Researcher: The starting design is an antibody Fv against a DUF2642 domain-containing protein from Paenibacillus.

Target: MSKNSSSGSRSSGNRSGGGNVQSILSQIGVGTPNIRIRTIGTEHTGVYLGITDGSAIINENGVPRYIKLSKITAVEVGV

Starting design: VH: EVQLVQSGAEVKKPGASVKVSCKASGYSLYGPSFYWVRQAPGQGLEWIGEINLKNGKTNFNEKFKSRATLTVDTSTSTAYLELSSLRSEDTAVYYCARHGKELYWGQGTLVTVSS VL: DIQMTQSPSSLSASVGDRVTITCKASQNIFEALAWFQQKPGKAPKGLIYSYKKLYSGVPSRFSGSGSGTDFTLTISSLQPEDFATYYCQQQFNAPRTFGQGTKVEIK

This is the structural model for those sequences.
């Protein structure tokens, strides 16, 4: 019997770059500290504040950073 | 499912120190930090501080920063709160909690400070 | 430090009543608001995270709403097991402060 490949993700719209990252981030509670979001050429570390209008929000030292989901290359927990 | 088990109740004299332990067991994908919270009798909840289990980095409520030490032992998945220079107003139940998507709480440790 | 102000400090209600508890933050905390229930002699129990999302196993009669600085916990039909003290907590910045609590008592 073949294993279930988990191909049944129903991320909204399956838009480029947004679906898998959004699913991963939805497993992280708003208010979780020590989260790093990486993009090409930059990163932001702080408290995860959720997703709004296609962007993940990190409170980085009191400054909310809005990072488009399509630009995110990695999400790190416990940094 | 994460379970947090704390050390037993303590009775201390003013000026002493106390060290409360919190052992985590069970599965957790997204809970790298331990919180410490206390509750004096008949009072509300007061946040003490947090520590990152993976790298030991801390954040404190300034009220406690000079007297509180947070540590972890990753080999036993145990977090510790040490509070020094105890006063009678430090009498409280001390809770650990593990931050993640949901917050899991220990059962609490009563610390009584009396002369 | 972000101050969290709950209202009311206590209330009396009957089984079946709709209960609302408010929590006001001294600054914008976005969605980083949690609600906890505590019964005497017990550790707090999570009800709501991310201001409106229910913890696993929490009955649907509990709901959260609000925005930025003003948040509400609603119990649509109070049950005997809901008599407890309720706390909000902001998770935006350390120190992750709590409201002073709201005691819900049987009328």
């Amino acid at each position: 019997m073949s294993k279930n490949s988990s191909s049944g993700s129903r991320s909204s719209g399956n838009r480029s770059g947004g679906g898998n990252v959004q699913s991963i981030l939805s497993q992280i509670g708003v208010g979780t500290p020590n989260i790093r979001i990486r993009t090409i050429g930059t990163e932001h570390t702080g408290v995860y504040l959720g997703i709004t209008d296609g962007s993940a929000i990190i409170n980085e030292n009191g400054v909310p950073r809005y990072i488009k989901l399509s630009k995110i290359t990695a999400v790190e927990v416990g940094v | 499912e994460v379970q947090l088990v704390q050390s037993g109740a303590e009775v201390k004299k003013p000026g002493a120190s106390v060290k409360v332990s919190c052992k985590a067991s069970g599965y957790s994908l997204y809970g790298p930090s331990f919180y410490w919270v206390r509750q004096a009798p008949g009072q509300g909840l007061e946040w003490i501080g947090e520590i990152n289990l993976k790298n030991g980095k801390t954040n404190f409520n300034e009220k406690f920063k000079s007297r509180a030490t947070l540590t972890v032992d990753t080999s036993t998945s145990t977090a510790y709160l040490e509070l020094s220079s105890l006063r009678s107003e430090d009498t409280a139940v001390y809770y650990c909690a593990r931050h993640g998507k949901e917050l899991y709480w220990g059962q609490g440790t009563l610390v009584t400070v009396s002369s | 430090d972000i101050q969290m102000t709950q209202s009311p400090s206590s209330l009396s209600a009957s089984v079946g009543d709709r209960v609302t508890i408010t929590c006001k933050a001294s600054q914008n905390i976005f969605e980083a608001l949690a609600w906890f229930q505590q019964k005497p002699g017990k550790a707090p129990k999570g009800l709501i995270y991310s201001y409106k999302k229910l913890y696993s196993g929490v009955p649907s009669r509990f709901s959260g709403s609000g925005s930025g600085t003003d948040f509400t916990l609603t119990i649509s039909s109070l049950q005997p097991e809901d008599f407890a003290t309720y706390y909000c907590q902001q998770q935006f910045n350390a120190p992750r402060t709590f409201g002073q609590g709201t005691k819900v008592e049987i009328k």

How does it sit?

Modeller: All structures and effects here are computed, not measured by experiment. HC and LC mark the binder's heavy and light chains, each numbered sequentially; residues without a prefix are the target's.

HC Y30 rests against helical Q27, HC P32 lies on V77 and G78, and HC K54 hydrogen-bonds to the V77 backbone. LC F30 and LC F92 cover the strand residue L49, while LC F92 and LC N93 hydrogen-bond to N59. At a target loop, LC S50 meets V30 and LC R96 bonds to the G31 backbone. This design is the first parent, the running best against which each round is compared.

Researcher: The first round combines HC Y30L, HC E50R and LC N93R. The old residues respectively rest on Q27, graze P33 and bond to N59. Does predicted affinity improve?

Modeller: No, it drops sharply, and no reliable pose emerges. Losing an aromatic ring or introducing long, positive arginines could each disturb the fit, but their effects cannot be separated.

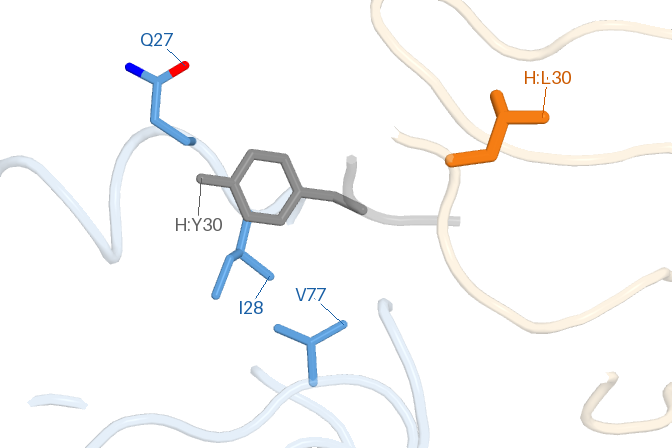
HC Y30L, overlaid on the parent's pose near Q27, I28 and V77, with the old side chain gray, the new one orange and target residues blue. These views use one predicted model apiece and draw its polar contacts as dashes; the text counts only contacts that most of the models share.

Researcher: HC H99 brushes G31, T32 and P33. In which direction does HC H99N push predicted binding?

Modeller: Downward, and the complex cannot be placed with confidence. The histidine's faint contacts do little to explain that. The parent stays.

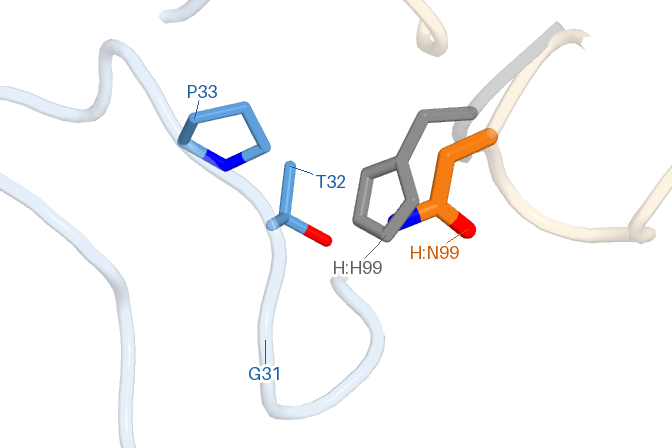
HC H99N, overlaid on the parent's pose beside G31, T32 and P33.

Researcher: LC E31, in CDR-L1, just reaches V30 and T52. Is complex formation favoured or disfavoured by LC E31Y?

Modeller: Neither, in the prediction. Tyrosine leans on T52 and hydrogen-bonds to it, but HC K54 loses its bond to V77. Gain and loss may cancel, and the edit is not kept.

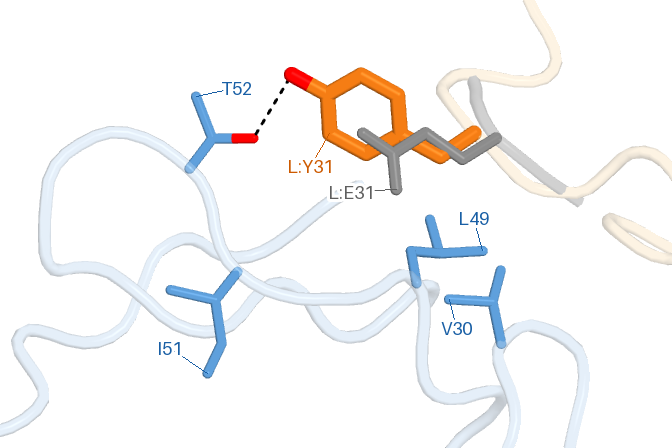
LC E31Y with V30, L49, I51 and T52.

Researcher: LC S50 lies against V30. Does LC S50N improve modelled affinity?

Modeller: No, it is steady. Asparagine keeps that contact, and HC N52 gains a bond to the V79 backbone. A valine side chain offers an amide no hydrogen-bonding partner, which may be why little changes.

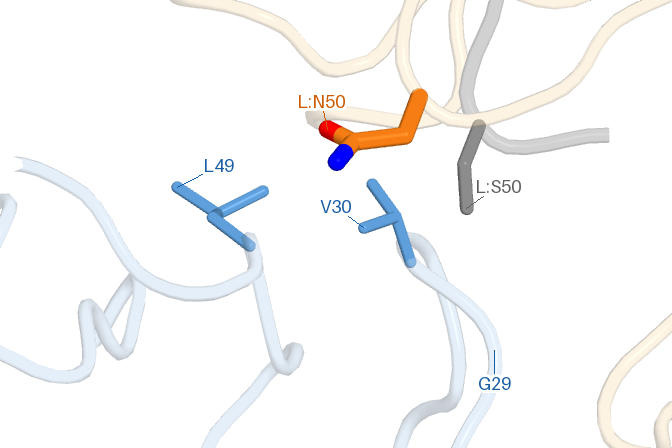
LC S50N beside G29, V30 and L49.

Researcher: Take HC G31L, HC S33E and HC H99N together. The glycine has no stable contact, the serine skims P33 and N34, and the histidine brushes G31 to P33. Which way does binding move?

Modeller: Strongly upward in the prediction, making this the new parent. HC E33 lies against P33 and hydrogen-bonds to N34. HC N99 meets G29 and bonds to the V30 backbone, while HC L31 makes no lasting contact. Elsewhere, HC K57 bonds to the V79 backbone and HC K101 pairs backbone to backbone with Q27.

Polar side chains plausibly suit this loop's exposed backbone. Yet HC H99N alone lost ground, so any benefit from it seems to depend on its companions.

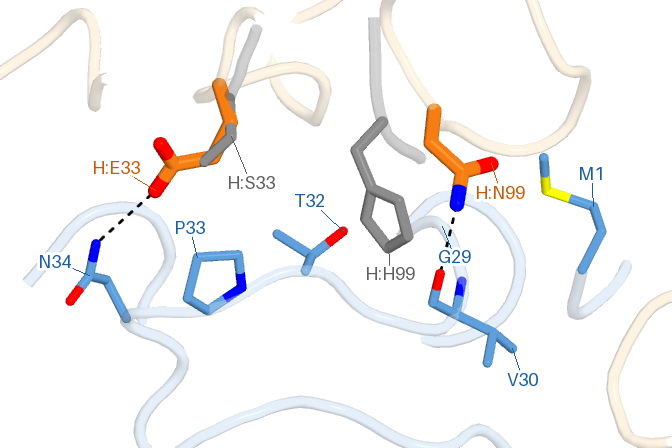
HC H99N and HC S33E near G29, V30, T32, P33 and N34, with the old binder overlaid on the new pose.

Researcher: HC K57 now bonds to V79, and LC Q91 lightly touches V30, G31, V47 and L49. Do HC K57R and LC Q91F favour or disfavour the complex?

Modeller: They are predicted to disfavour it heavily. Arginine keeps the V79 bond, phenylalanine settles against V30, G31 and L49, and HC N55 gains a bond to G78. HC K101 loses its packing against Q27, but the contacts hardly explain so large a fall, and neither edit is isolated.

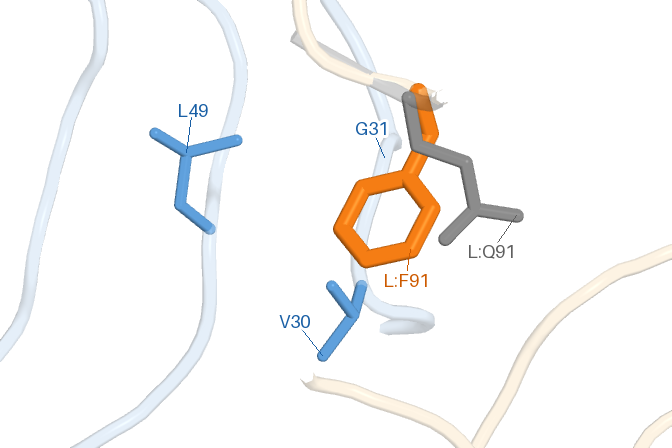
LC Q91F with V30, G31 and L49.

Researcher: HC K54 bonds to the V77 backbone and rests on G78, while LC F30 covers P64. Do HC K54L and LC F30H improve affinity?

Modeller: No, predicted affinity drops. Leucine cannot make the side-chain hydrogen bond and only grazes V77 and G78. Histidine still covers P64, though with a smaller, more polar ring. Either change could be responsible.

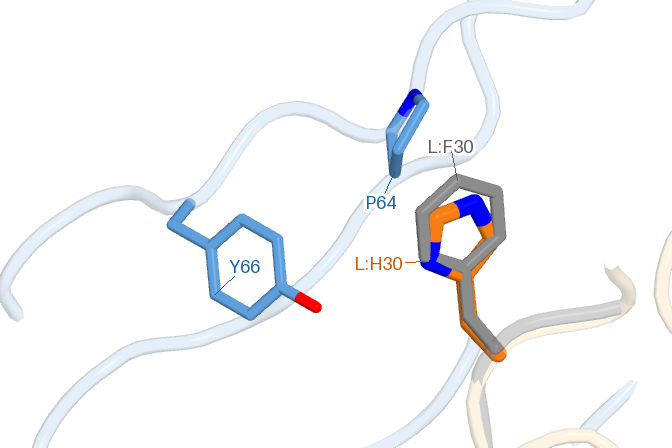
LC F30H beside P64 and Y66.

Researcher: LC Y49 is a framework residue pressed against V30. In which direction does LC Y49W push binding?

Modeller: Steeply downward in the model. Tryptophan only skims G29 and V30. HC N99 loses contact with G29, HC K101 its backbone bond to Q27, and LC E31 its contact with T52. The larger ring probably shifts the target loop away from its partners.

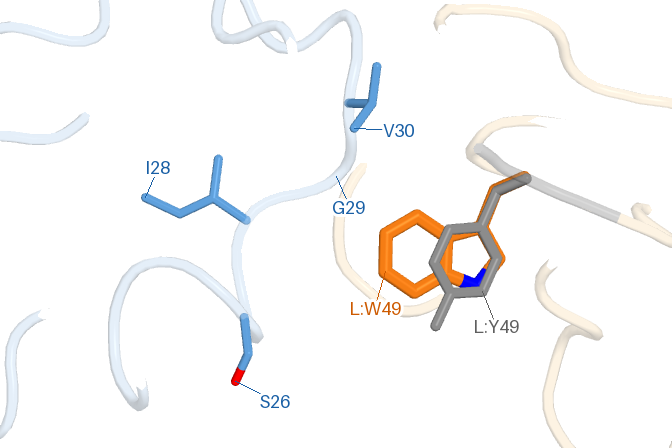
LC Y49W near S26, I28, G29 and V30, with the old binder overlaid on the new pose.

Researcher: HC P32 sits against T32 and V77, and LC R96 bonds to the G31 backbone. Is the complex favoured or disfavoured by HC P32A with LC R96K?

Modeller: Neither; predicted formation is unaffected and the parent stays. Alanine only brushes V77 and G78, but HC N52 gains contact with G78. Lysine preserves the G31 bond, suggesting that either long, basic donor can serve there.

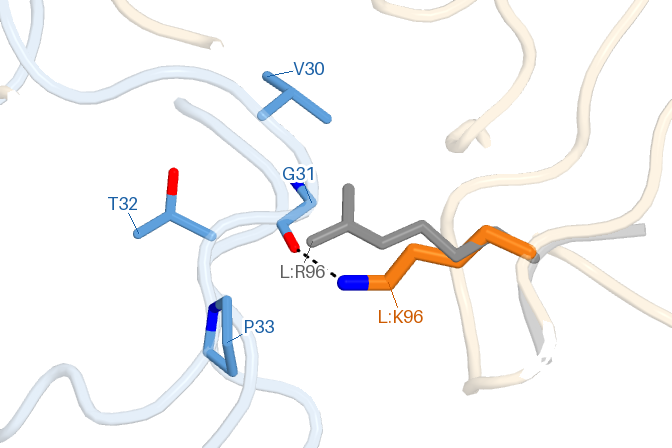
LC R96K with V30, G31, T32 and P33.

Researcher: LC N93 hydrogen-bonds to N59. Does LC N93T improve affinity?

Modeller: No, it is predicted to hold steady, and the edit is set aside. The shorter threonine scarcely reaches N59, so that bond appears dispensable.

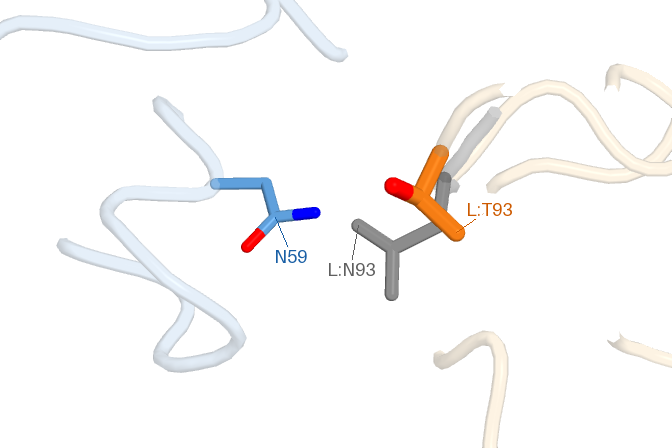
LC N93T beside N59.

Researcher: Now pair LC Q91F with LC N93T, replacing the light contacts around V30 and L49 and the bond to N59. Where does this push binding?

Modeller: Upward in the prediction, and both edits join the parent. LC F91 fits against V30, G31 and L49, LC T93 grazes N59, and LC F92 gains contact with P64. Since LC N93T alone was neutral, the ring covering this nonpolar patch is the likely source. That casts suspicion on HC K57R in the earlier pairing, although phenylalanine might also need the threonine.

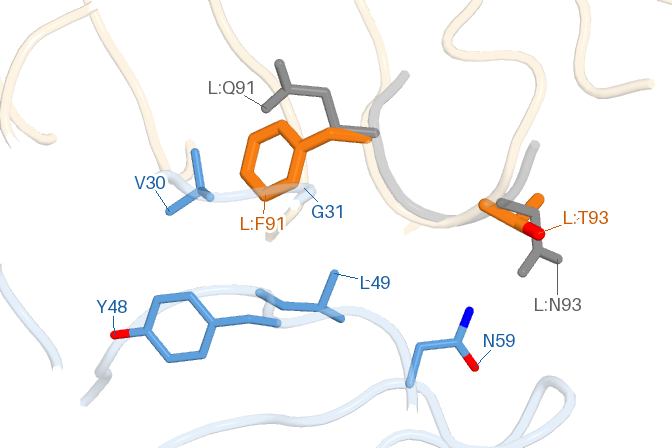
LC Q91F and LC N93T with V30, G31, Y48, L49 and N59.

Researcher: HC K54 bonds to V77, and LC F91 spans V30, G31 and L49. Do HC K54Y and LC F91M favour or disfavour the complex?

Modeller: The prediction strongly disfavours it. Tyrosine lies on V77 and G78 without the bond, and methionine retains only G31. LC F92 also loses P64, and LC R96 its packing against G31. A flexible chain may cover the patch less well than a flat ring, but the lysine's removal could matter too.

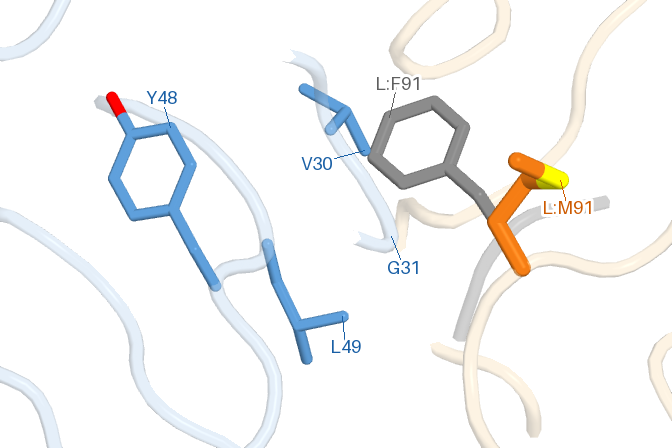
LC F91M near V30, G31, Y48 and L49.

Researcher: Consider HC K54V with LC E31W. The lysine bonds to V77, and the glutamate just reaches T52 and I57. Does affinity improve?

Modeller: No, modelled affinity falls a long way. Tryptophan bonds to the L49 backbone and lies against L49, I57 and Y66. Valine touches G78 but lacks the V77 bond, and HC K101 loses its packing against Q27. Each replacement of HC K54 has come in a losing pair, which hints at its value without proving it.

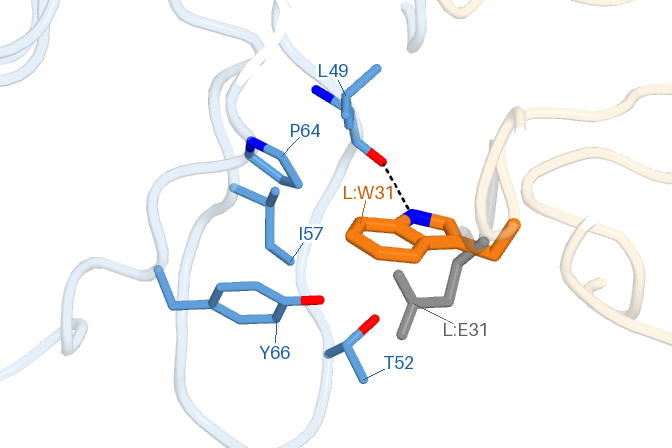
LC E31W with L49, T52, I57, P64 and Y66.

Researcher: HC G100, in CDR-H3, skims Q27, I28 and G29, while LC Y55 brushes V30. In which direction do HC G100S and LC Y55S push predicted binding?

Modeller: Far downward. HC S100 forms a backbone bond with G29, but HC K101 lets go of Q27 and HC E50 loses P33. LC S55 has no consistent contact. Replacing glycine may reshape the loop, or losing tyrosine may remove its support.

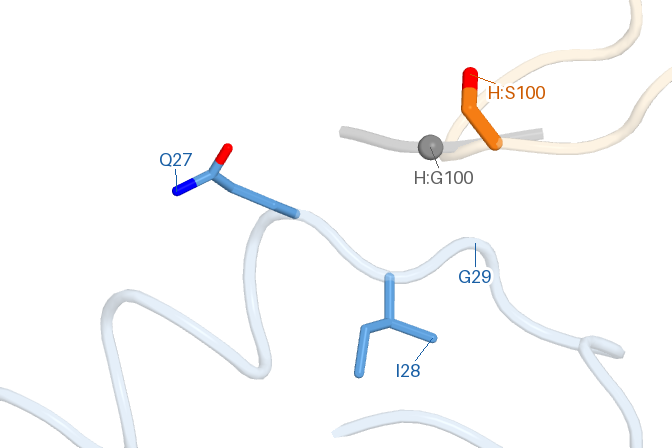
HC G100S beside Q27, I28 and G29.

Researcher: LC F92 contacts L49, N59, G62 and P64, and its backbone bonds to N59. Is complex formation favoured or disfavoured by LC F92H?

Modeller: Strongly disfavoured in the prediction, with no dependable pose. This single edit suggests that the leucine and proline surface needs a hydrophobic partner, for which a polar imidazole is a poor substitute.

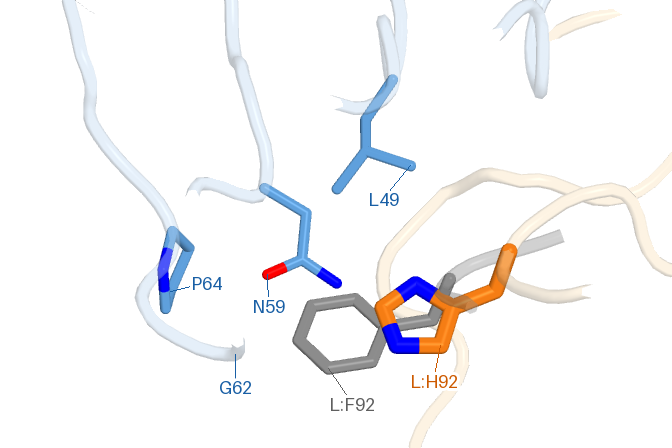
LC F92H with L49, N59, G62 and P64.

Researcher: LC P95, in CDR-L3, has no stable contact with the target. Does LC P95L improve affinity?

Modeller: Yes, predicted affinity improves, and this becomes the parent. Leucine has no stable contact either, but neighbouring LC R96 gains a bond to the V30 backbone, while HC N55 loses one to V79. The effect looks indirect: removing proline's constraint may let the loop position the arginine better.

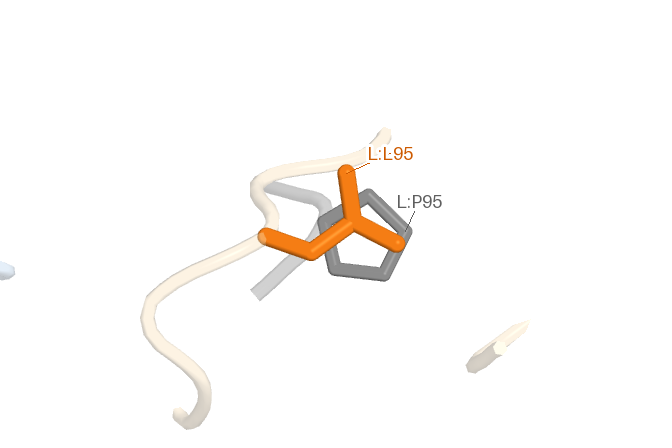
LC P95L, with no target residue close enough to be drawn.

Researcher: HC N52 grazes V77, LC F91 covers V30, G31 and L49, and LC T93 brushes V47 and N59. Where do HC N52Y, LC F91Y and LC T93A push binding?

Modeller: Nowhere; it stays put in the model, and so does the parent. HC Y52 contacts T32, N34, V77 and G78 and bonds to the P33 backbone, yet the added contacts bring no net gain. LC Y91 covers the same patch as phenylalanine, and LC A93 remains peripheral, so both appear tolerated in this combination.

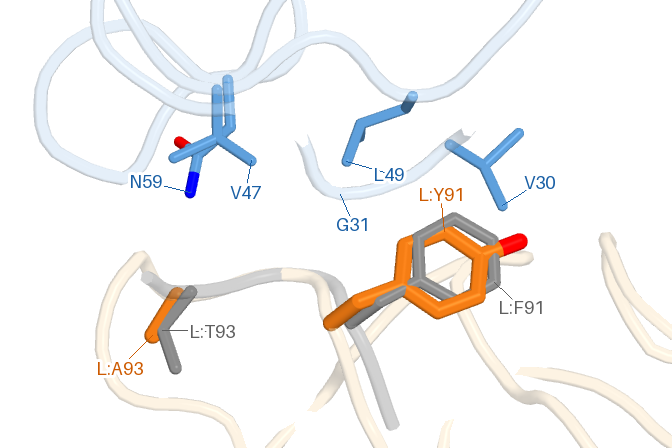
LC F91Y and LC T93A near V30, G31, V47, L49 and N59.

Researcher: LC F91 and LC F92 share L49, while LC R96 bonds to V30 and rests on G31. Do LC F91I, LC F92V and LC R96N favour or disfavour the complex?

Modeller: They are predicted to disfavour it greatly, leaving the pose uncertain. Branched side chains probably cannot cover what the rings did, and asparagine may be too short to reach the loop. No single edit can be blamed.

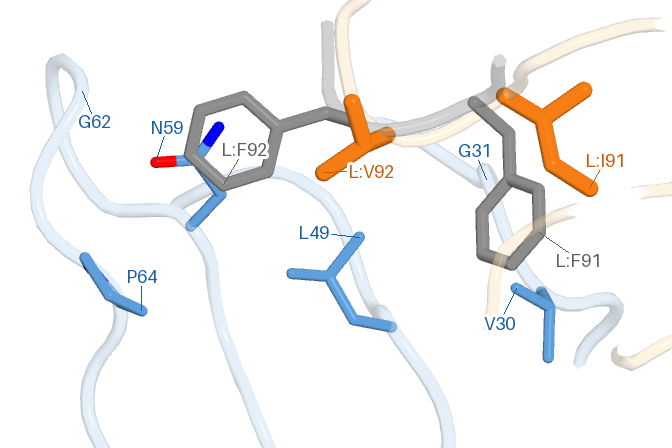
LC F92V and LC F91I with V30, G31, L49, N59, G62 and P64.

Researcher: Which design is best overall?

Modeller: The one carrying HC G31L, HC S33E, HC H99N, LC Q91F, LC N93T and LC P95L. It is predicted to bind far better than the start, with a confidently modelled interface.

Final design: VH: EVQLVQSGAEVKKPGASVKVSCKASGYSLYLPEFYWVRQAPGQGLEWIGEINLKNGKTNFNEKFKSRATLTVDTSTSTAYLELSSLRSEDTAVYYCARNGKELYWGQGTLVTVSS VL: DIQMTQSPSSLSASVGDRVTITCKASQNIFEALAWFQQKPGKAPKGLIYSYKKLYSGVPSRFSGSGSGTDFTLTISSLQPEDFATYYCQQFFTALRTFGQGTKVEIK

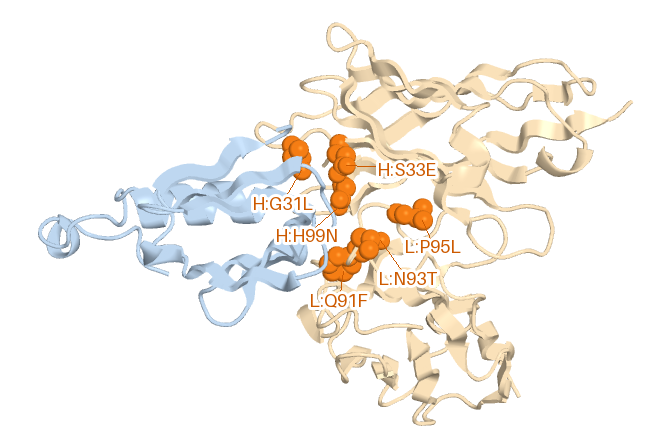
The whole final complex, with the target pale blue, the binder pale orange and side chains that differ from the start as orange spheres.

Researcher: What does this target want from a binder?

Modeller: The predictions favour aromatic cover over V30, L49 and P64: phenylalanine at LC 92, phenylalanine or perhaps tyrosine at LC 91, and tyrosine at LC 49, with LC F30 alongside. They also favour polar partners for the G29 to P33 loop. HC N99 and LC R96 bond to the V30 backbone, and HC E33 bonds to T32 in the final design, with leucine preferred over proline at LC 95. At the edges, HC Y30 and HC K101 hold the helix at Q27, while HC N55 and HC K57 bond to the backbone of G78 and V79.

The predictions argue against histidine at LC 92, tryptophan at LC 49, and HC H99N without its companions. Less certainly, since those edits came in groups, they discourage replacing HC K54, HC K57 or HC G100, or removing the ring at LC 91. Extra contacts alone are a poor guide, particularly when the hold on Q27 loosens.